Reshaping a nanobody against a TrmB domain protein

The starting design is a 116-residue nanobody set against a largely helical face of its target, a transcription regulator TrmB N-terminal domain-containing protein from Thermoplasmata. Every structure and binding effect here is a model prediction, and experiments might disagree.

Target: MFTWIFGENPFVKVLDFMTDHLDYDYSVSDIAEYSEVSRPSVYRVLPALLEKGIIAKTREVGNSTMYKLDTGNSVVRQMLKFDFELSRLIAESEKVPQATVQKTSAKKNARPQTRHSGVATFS

Starting nanobody: QVQLQESGGGLVQAGGSLRLSCAASGNISSIKIMGWYRQAPGKEREFVAGIKSFLTDYADSVKGRFTISRDNAKNTVYLQMNSLKPEDTAVYYCAALLKREISSYWGQGTQVTVSS

Predicted starting complex, target first:
Amino acid sequence: MFTWIFGENPFVKVLDFMTDHLDYDYSVSDIAEYSEVSRPSVYRVLPALLEKGIIAKTREVGNSTMYKLDTGNSVVRQMLKFDFELSRLIAESEKVPQATVQKTSAKKNARPQTRHSGVATFS
Amino acid sequence: QVQLQESGGGLVQAGGSLRLSCAASGNISSIKIMGWYRQAPGKEREFVAGIKSFLTDYADSVKGRFTISRDNAKNTVYLQMNSLKPEDTAVYYCAALLKREISSYWGQGTQVTVSS
Repeated sequence: MFTWIFGENPFVKVLDFMTDHLDYDYSVSDIAEYSEVSRPSVYRVLPALLEKGIIAKTREVGNSTMYKLDTGNSVVRQMLKFDFELSRLIAESEKVPQATVQKTSAKKNARPQTRHSGVATFS
Repeated sequence: QVQLQESGGGLVQAGGSLRLSCAASGNISSIKIMGWYRQAPGKEREFVAGIKSFLTDYADSVKGRFTISRDNAKNTVYLQMNSLKPEDTAVYYCAALLKREISSYWGQGTQVTVSS
């Protein structure tokens, strides 16, 4: 929901992707692809996210550094709560108790389809 | 496309307990949030409980009595309803809110009736 309320700039797009994908860590290339932001823009945005403790490095895989949202950070927890509540309120404004509320709802599946897991989780 | 199937509704006396289940199928990876809503006759649908990862939220009217949880292996979300009151009588709907877009899927609903 961050792009819906704050706009489609690189910082917000990266943040929006990371807050919707809590179960995995991602390389810069993954972040760029799935947030639809150029690699140079991701490199420009990451230092601020790291400095604020919003994301953390998790591991090295080959020559790639992996990053994940830091859900241990209280600021991040508040951001996730805001996103959760905003998502709920917007969905309630579209409330229709039927099976066909936008049948092709996902414009793009931002989840990496083959990298970490093929199994959906609710976590 | 996501499909949701509720179960576990029924008739119970005040002070009793029920456990609702919602099984999700289809494009599970697109789901951001799972939750429960309810609608009593003549009233608007209202939020009951929601879950995203480790985050849970509850309507004030159910806090301390209801618990939302999930089983990732079964792609199923549960609503444990304790200390039920006649005011809890409603059709209970499961909802799935999607990632990266403003859209949601709803189950058909399950009736919960609490007699006094």

Numbering is sequential along each chain, not by an antibody scheme. Binder K32 in CDR1 and K52 in CDR2 form salt bridges with target D20 and D83. Binder I33, F54, L55 and D57 cover a patch including target T71, L80 and F84. Framework Y37 and F47 meet target E92 and R88, and I102 in CDR3 rests against target M1, W4 and I90. Each mutant is made from, and compared with, the best design so far, the incumbent. All swaps are in the binder.

What do I28->F and Y105->E do? I28 in CDR1 touches target F122, while Y105 in CDR3 grazes target A99 and Q102.

Result: Predicted binding is about unchanged, so the start remains the incumbent. F28 finds no steady partner, and E105 only brushes target T100 and V101. The F122 contact seems dispensable.

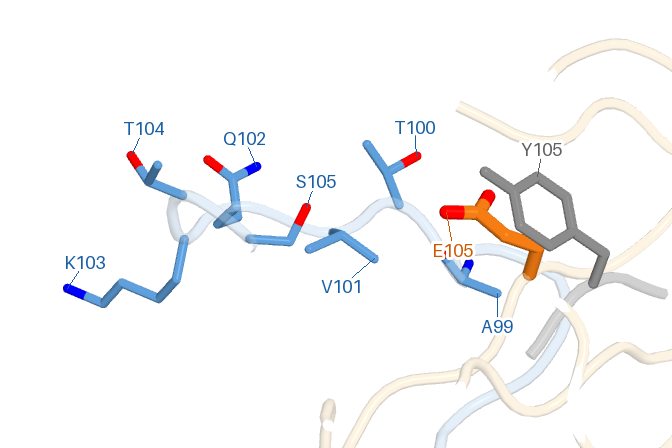
Y105->E near target A99 to S105, with the old side chain gray, the new one orange and target residues blue. Each close-up shows one of several predicted models, with close polar atoms joined by dashes; some don't hold up in repeat predictions, and the text doesn't count them.

How do I33->L and S53->G fare? I33 lies on target F84, and S53 in CDR2 skims target L22.

Result: The model sees little difference, and neither swap is kept. L33 still covers F84, suggesting that either aliphatic shape serves, while G53 gives up only a marginal contact.

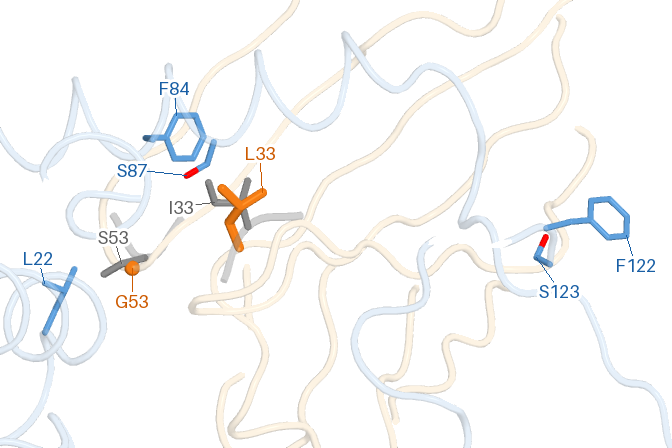
I33->L and S53->G, with target L22, F84 and S87.

What follows from M34->H and G50->I? M34 in CDR1 has no steady target contact, and G50 in CDR2 just reaches target F84.

Result: The pair is predicted to impair binding and is dropped. H34 stays out of contact. I50 meets target F84 and R88, but the binder moves, losing hydrogen bonds to target S87 and E92. The added bulk may displace it, or histidine may disturb its core.

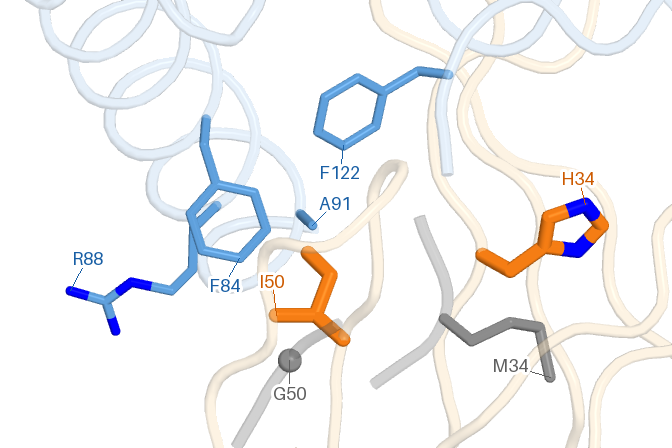
M34->H and G50->I, with target F84, R88 and A91.

What about K99->I and R100->G in CDR3? K99 lightly touches target D20 and H21, and R100 target D16, D20 and Y34.

Result: This mutant is predicted to bind more tightly and becomes the incumbent. I99 settles against D20 and H21, while G100 makes no steady contact. The binder repositions, bringing its F54 onto target L22 and its S104 backbone into a hydrogen bond with target E94. Glycine may let the loop seat better, though neither swap is isolated.

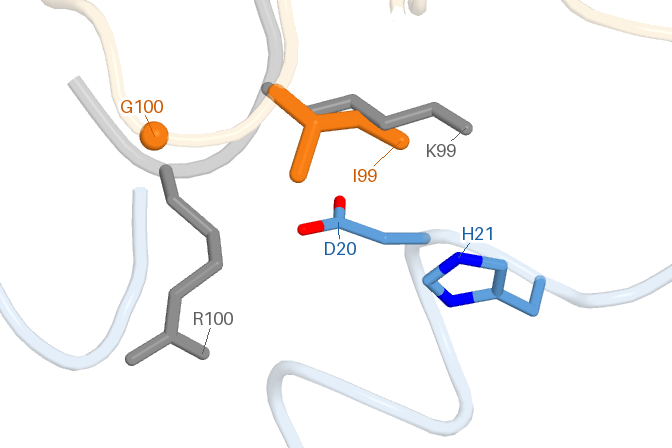
K99->I and R100->G by target D20 and H21, with the old binder overlaid on the new pose.

What happens with I99->K and S103->T? I99 rests on target D20 and H21, and S103 in CDR3 grazes target I90 and E94.

Result: Modelled binding holds level, and the incumbent stays. K99 makes the same contacts as isoleucine, and T103 just brushes E94. This hints that the preceding gain owes more to G100 than to I99.

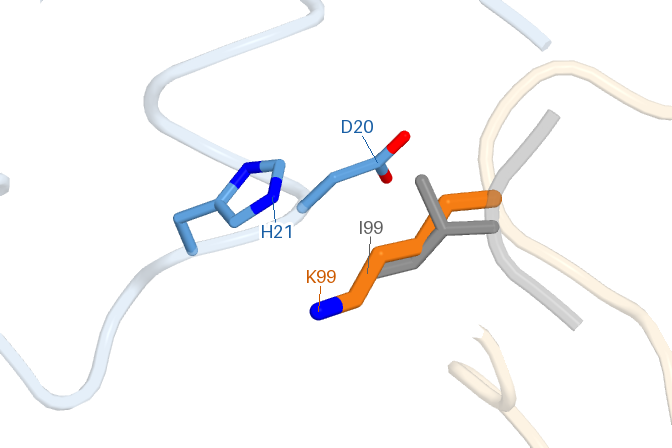
I99->K beside target D20 and H21.

How does the model judge K32->L with E101->F? K32 forms salt bridges with target D20 and D83, while E101 in CDR3 skims target M1.

Result: The mutant is less likely to bind, by the model, and is set aside. L32 still touches D20, and F101 reaches target V101, but both salt bridges vanish. Leaving those acids without their lysine is a plausible cost.

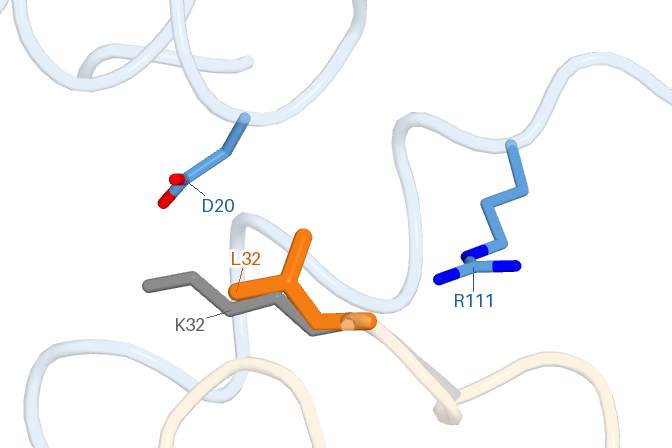
K32->L with target D20 and R111, the old binder overlaid on the new pose.

And K32->V with I102->V? K32 pairs with the same two target aspartates, and I102 now leans on target W4.

Result: Binding is predicted to diminish, so the incumbent stands. V102 touches target W4 and I90, while V32 meets D20 without any salt bridge. Both lysine replacements come with a loss, pointing to the charge, although each has a companion swap.

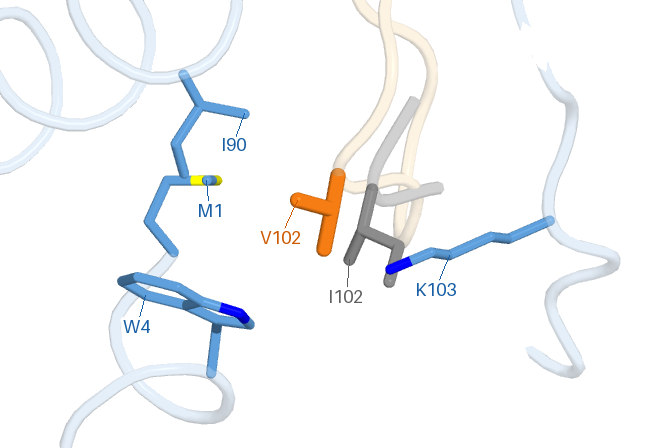
I102->V among target M1, W4 and I90, with the old binder overlaid on the new pose.

What comes of K52->M and S104->A? K52 forms a salt bridge with target D83, hydrogen-bonds to the target T19 backbone and touches target L22 and F84. S104 in CDR3 hydrogen-bonds to target E94.

Result: These swaps are predicted to boost binding, and both pass into the new incumbent. M52 lies against target L80 and F84, binder F54 also reaches L80, and A104 only grazes target A91. A flexible nonpolar chain probably suits this hydrophobic patch enough to outweigh the lost polar bonds, though A104 may contribute.

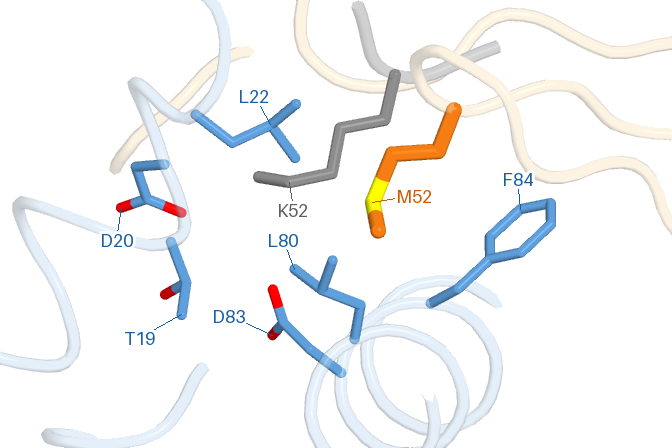
K52->M amid target T19, L22, L80, D83 and F84.

Do S29->P and S103->H matter? S29 in CDR1 now has no steady partner, and S103 lightly touches target E94.

Result: The prediction hardly moves, and neither is adopted. P29 stays clear of the target. H103 makes fuller contact with E94, apparently to little benefit.

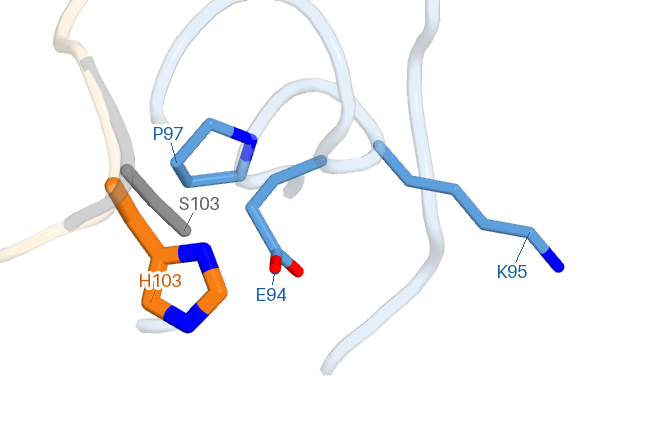
S103->H near target E94, K95 and P97, with the old binder overlaid on the new pose.

What is the effect of S53->K and I99->V? S53 now sits against target L22, and I99 against target D20 and H21.

Result: The mutant is predicted to bind more weakly and is discarded. K53 keeps L22 and adds a salt bridge to target D23, while V99 loses H21. Valine may be too short, since isoleucine and lysine both reach H21 beside G100, but K53 could also be responsible.

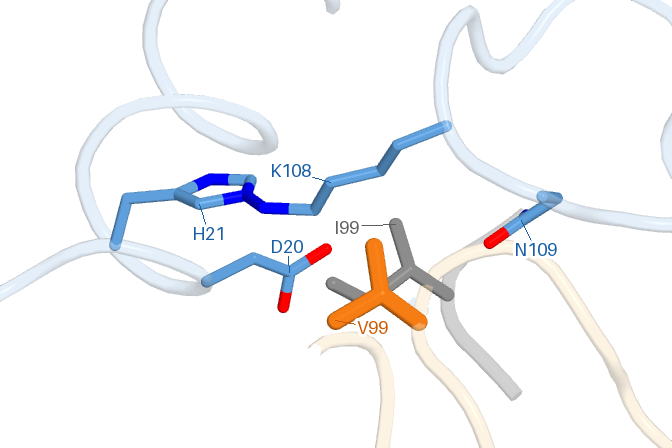
I99->V near target D20 and H21.

How does S29->P fare alongside L97->V? S29 is free of the target, while L97 in CDR3 rests on target S87.

Result: This combination is predicted to impair binding, leaving the incumbent in place. P29 touches target R111, and V97 loses S87, just skimming target A91. Since P29 appeared in a neutral mutant, the shorter chain at 97 is the likelier cause.

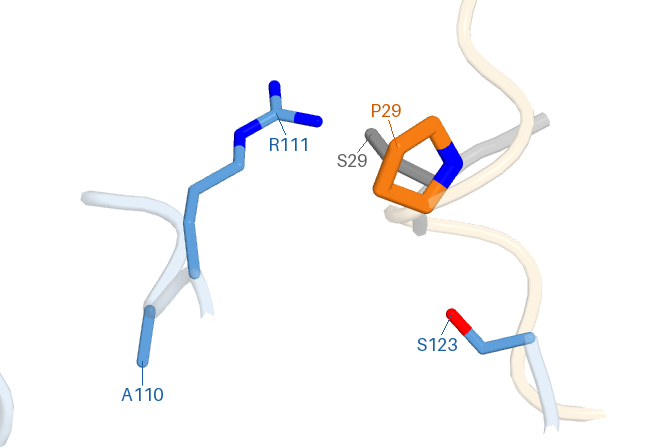
S29->P near target A110, R111 and S123.

What do G50->L and L97->Q bring? G50 grazes target F84, and L97 contacts target S87.

Result: By the model, the mutant is less likely to bind, and it is not kept. L50 meets target K81 and F84, and Q97 hydrogen-bonds to target D83 while touching F84 and S87. Yet the binder moves, and its Y37 and F47 lose target E92 and R88. As with isoleucine, bulk at 50 may push the framework out of place.

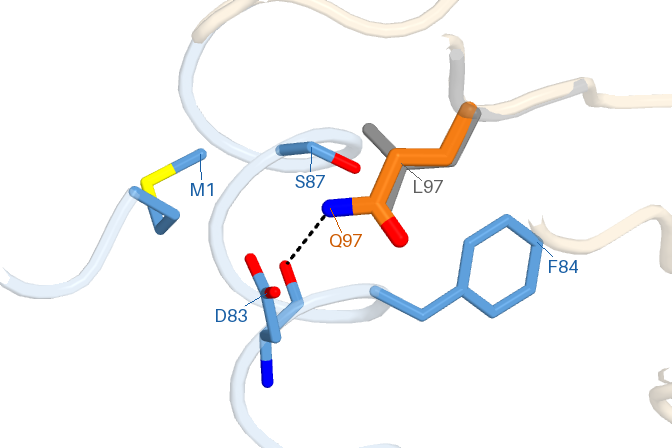
L97->Q by target D83, F84 and S87, with the old binder overlaid on the new pose.

What about I51->W with Y105->D? I51 in CDR2 skims target F84, and Y105 now lies against target K103.

Result: Weaker binding is predicted, and the incumbent remains. W51 adds no real contact, D105 has no steady partner, and contacts with target S87 and I90 disappear. Tryptophan may crowd the binder's interior. Losing tyrosine could also matter, although an acid at 105 was tolerated in the starting design.

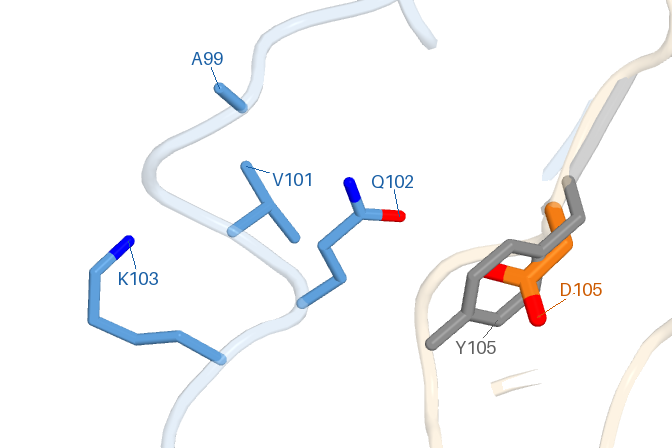
Y105->D near target A99, V101, Q102 and K103.

Where do N27->Q and D57->S lead? N27 in CDR1 has no steady contact. D57 touches target F84 and forms a salt bridge with target R88, but sits near the like-charged target E85.

Result: Predicted binding stays much the same, so nothing carries forward. Q27 remains unengaged, while S57 keeps F84 and hydrogen-bonds to E85. Removing a repulsion and an attraction together may roughly cancel out.

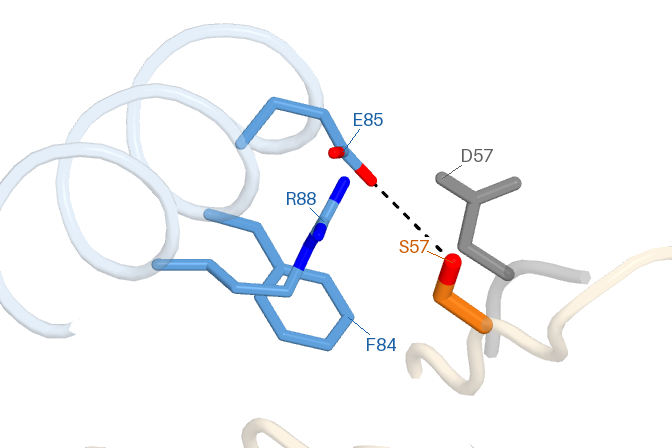
D57->S beside target F84, E85 and R88.

How do S29->N and E101->R compare with the incumbent? Neither S29 nor E101 has a steady target partner.

Result: They come out about even in the model and are not retained. N29 touches target R111, and R101 brushes target M1, Q102 and T104. Both positions seem peripheral, given that even a charge reversal changes little.

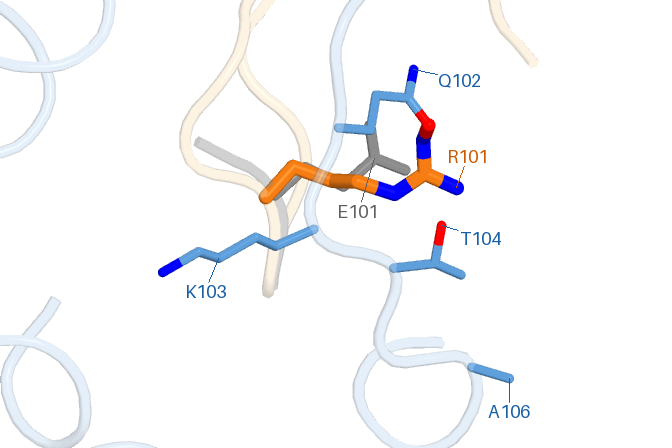
E101->R near target Q102, K103, T104 and A106.

What of S30->V and S103->N? S30 in CDR1 has no steady contact, and S103 grazes target E94.

Result: No real change in binding is predicted, and the incumbent holds. V30 skims target N109, and N103 lies against E94. With threonine and histidine also tolerated, position 103 looks permissive.

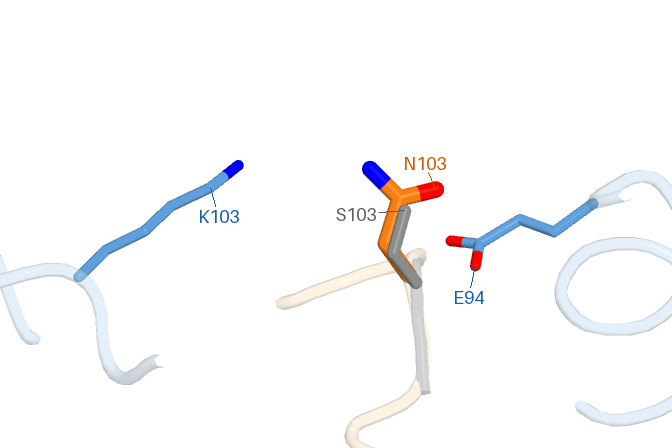
S103->N with target E94 and K103.

What happens with F54->S and Y105->R? F54 rests on target T71 and L80, and Y105 on target K103.

Result: The mutant is predicted to bind far more weakly and is rejected. S54 has no steady contact, R105 moves to target T100, and the binder shifts. Stripping the aromatic ring from the L80 patch is a likely cause, though R105 may share the blame.

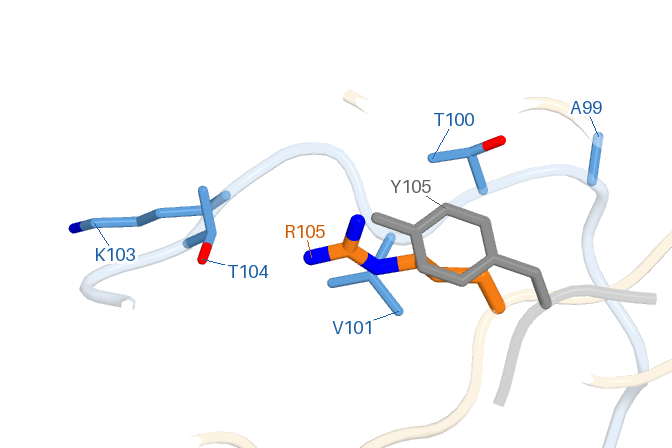
Y105->R near target A99, T100, V101, K103 and T104.

The best design overall carries K52->M, K99->I, R100->G and S104->A. It is predicted to bind far more tightly than the start, with moderate confidence in the modelled interface.

Final nanobody: QVQLQESGGGLVQAGGSLRLSCAASGNISSIKIMGWYRQAPGKEREFVAGIMSFLTDYADSVKGRFTISRDNAKNTVYLQMNSLKPEDTAVYYCAALLIGEISAYWGQGTQVTVSS

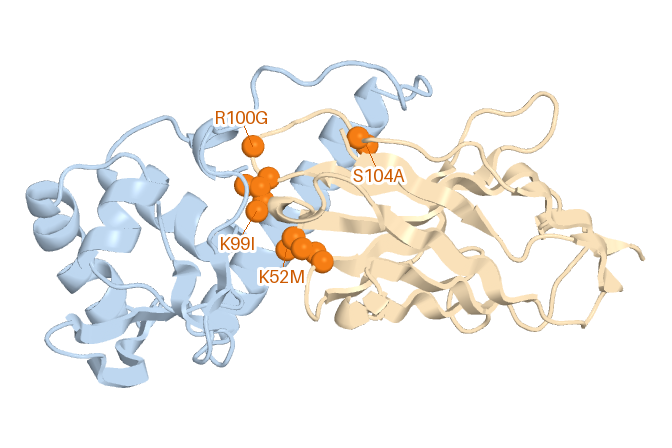
The final complex, with the target pale blue, the binder pale orange and side chains differing from the start as orange spheres.

The predictions favor nonpolar cover over target L80 and F84, supplied by binder I33, M52, F54 and L55, alongside a lysine at binder position 32 for target D20 and D83. In CDR3 they favor leucine at 97 against target S87, and isoleucine or lysine at 99 against target D20 and H21, followed by glycine. Binder Y37 and F47 complete the interface at target E92 and R88, while binder positions 29 and 103 tolerate variety.

Because swaps come in pairs, the cautions are inferences: avoid bulk at binder positions 50 and 51, shorter chains at 97 and 99, and losing the charge at 32 or the ring at 54. Added salt bridges and hydrogen bonds do not by themselves ensure better predicted binding.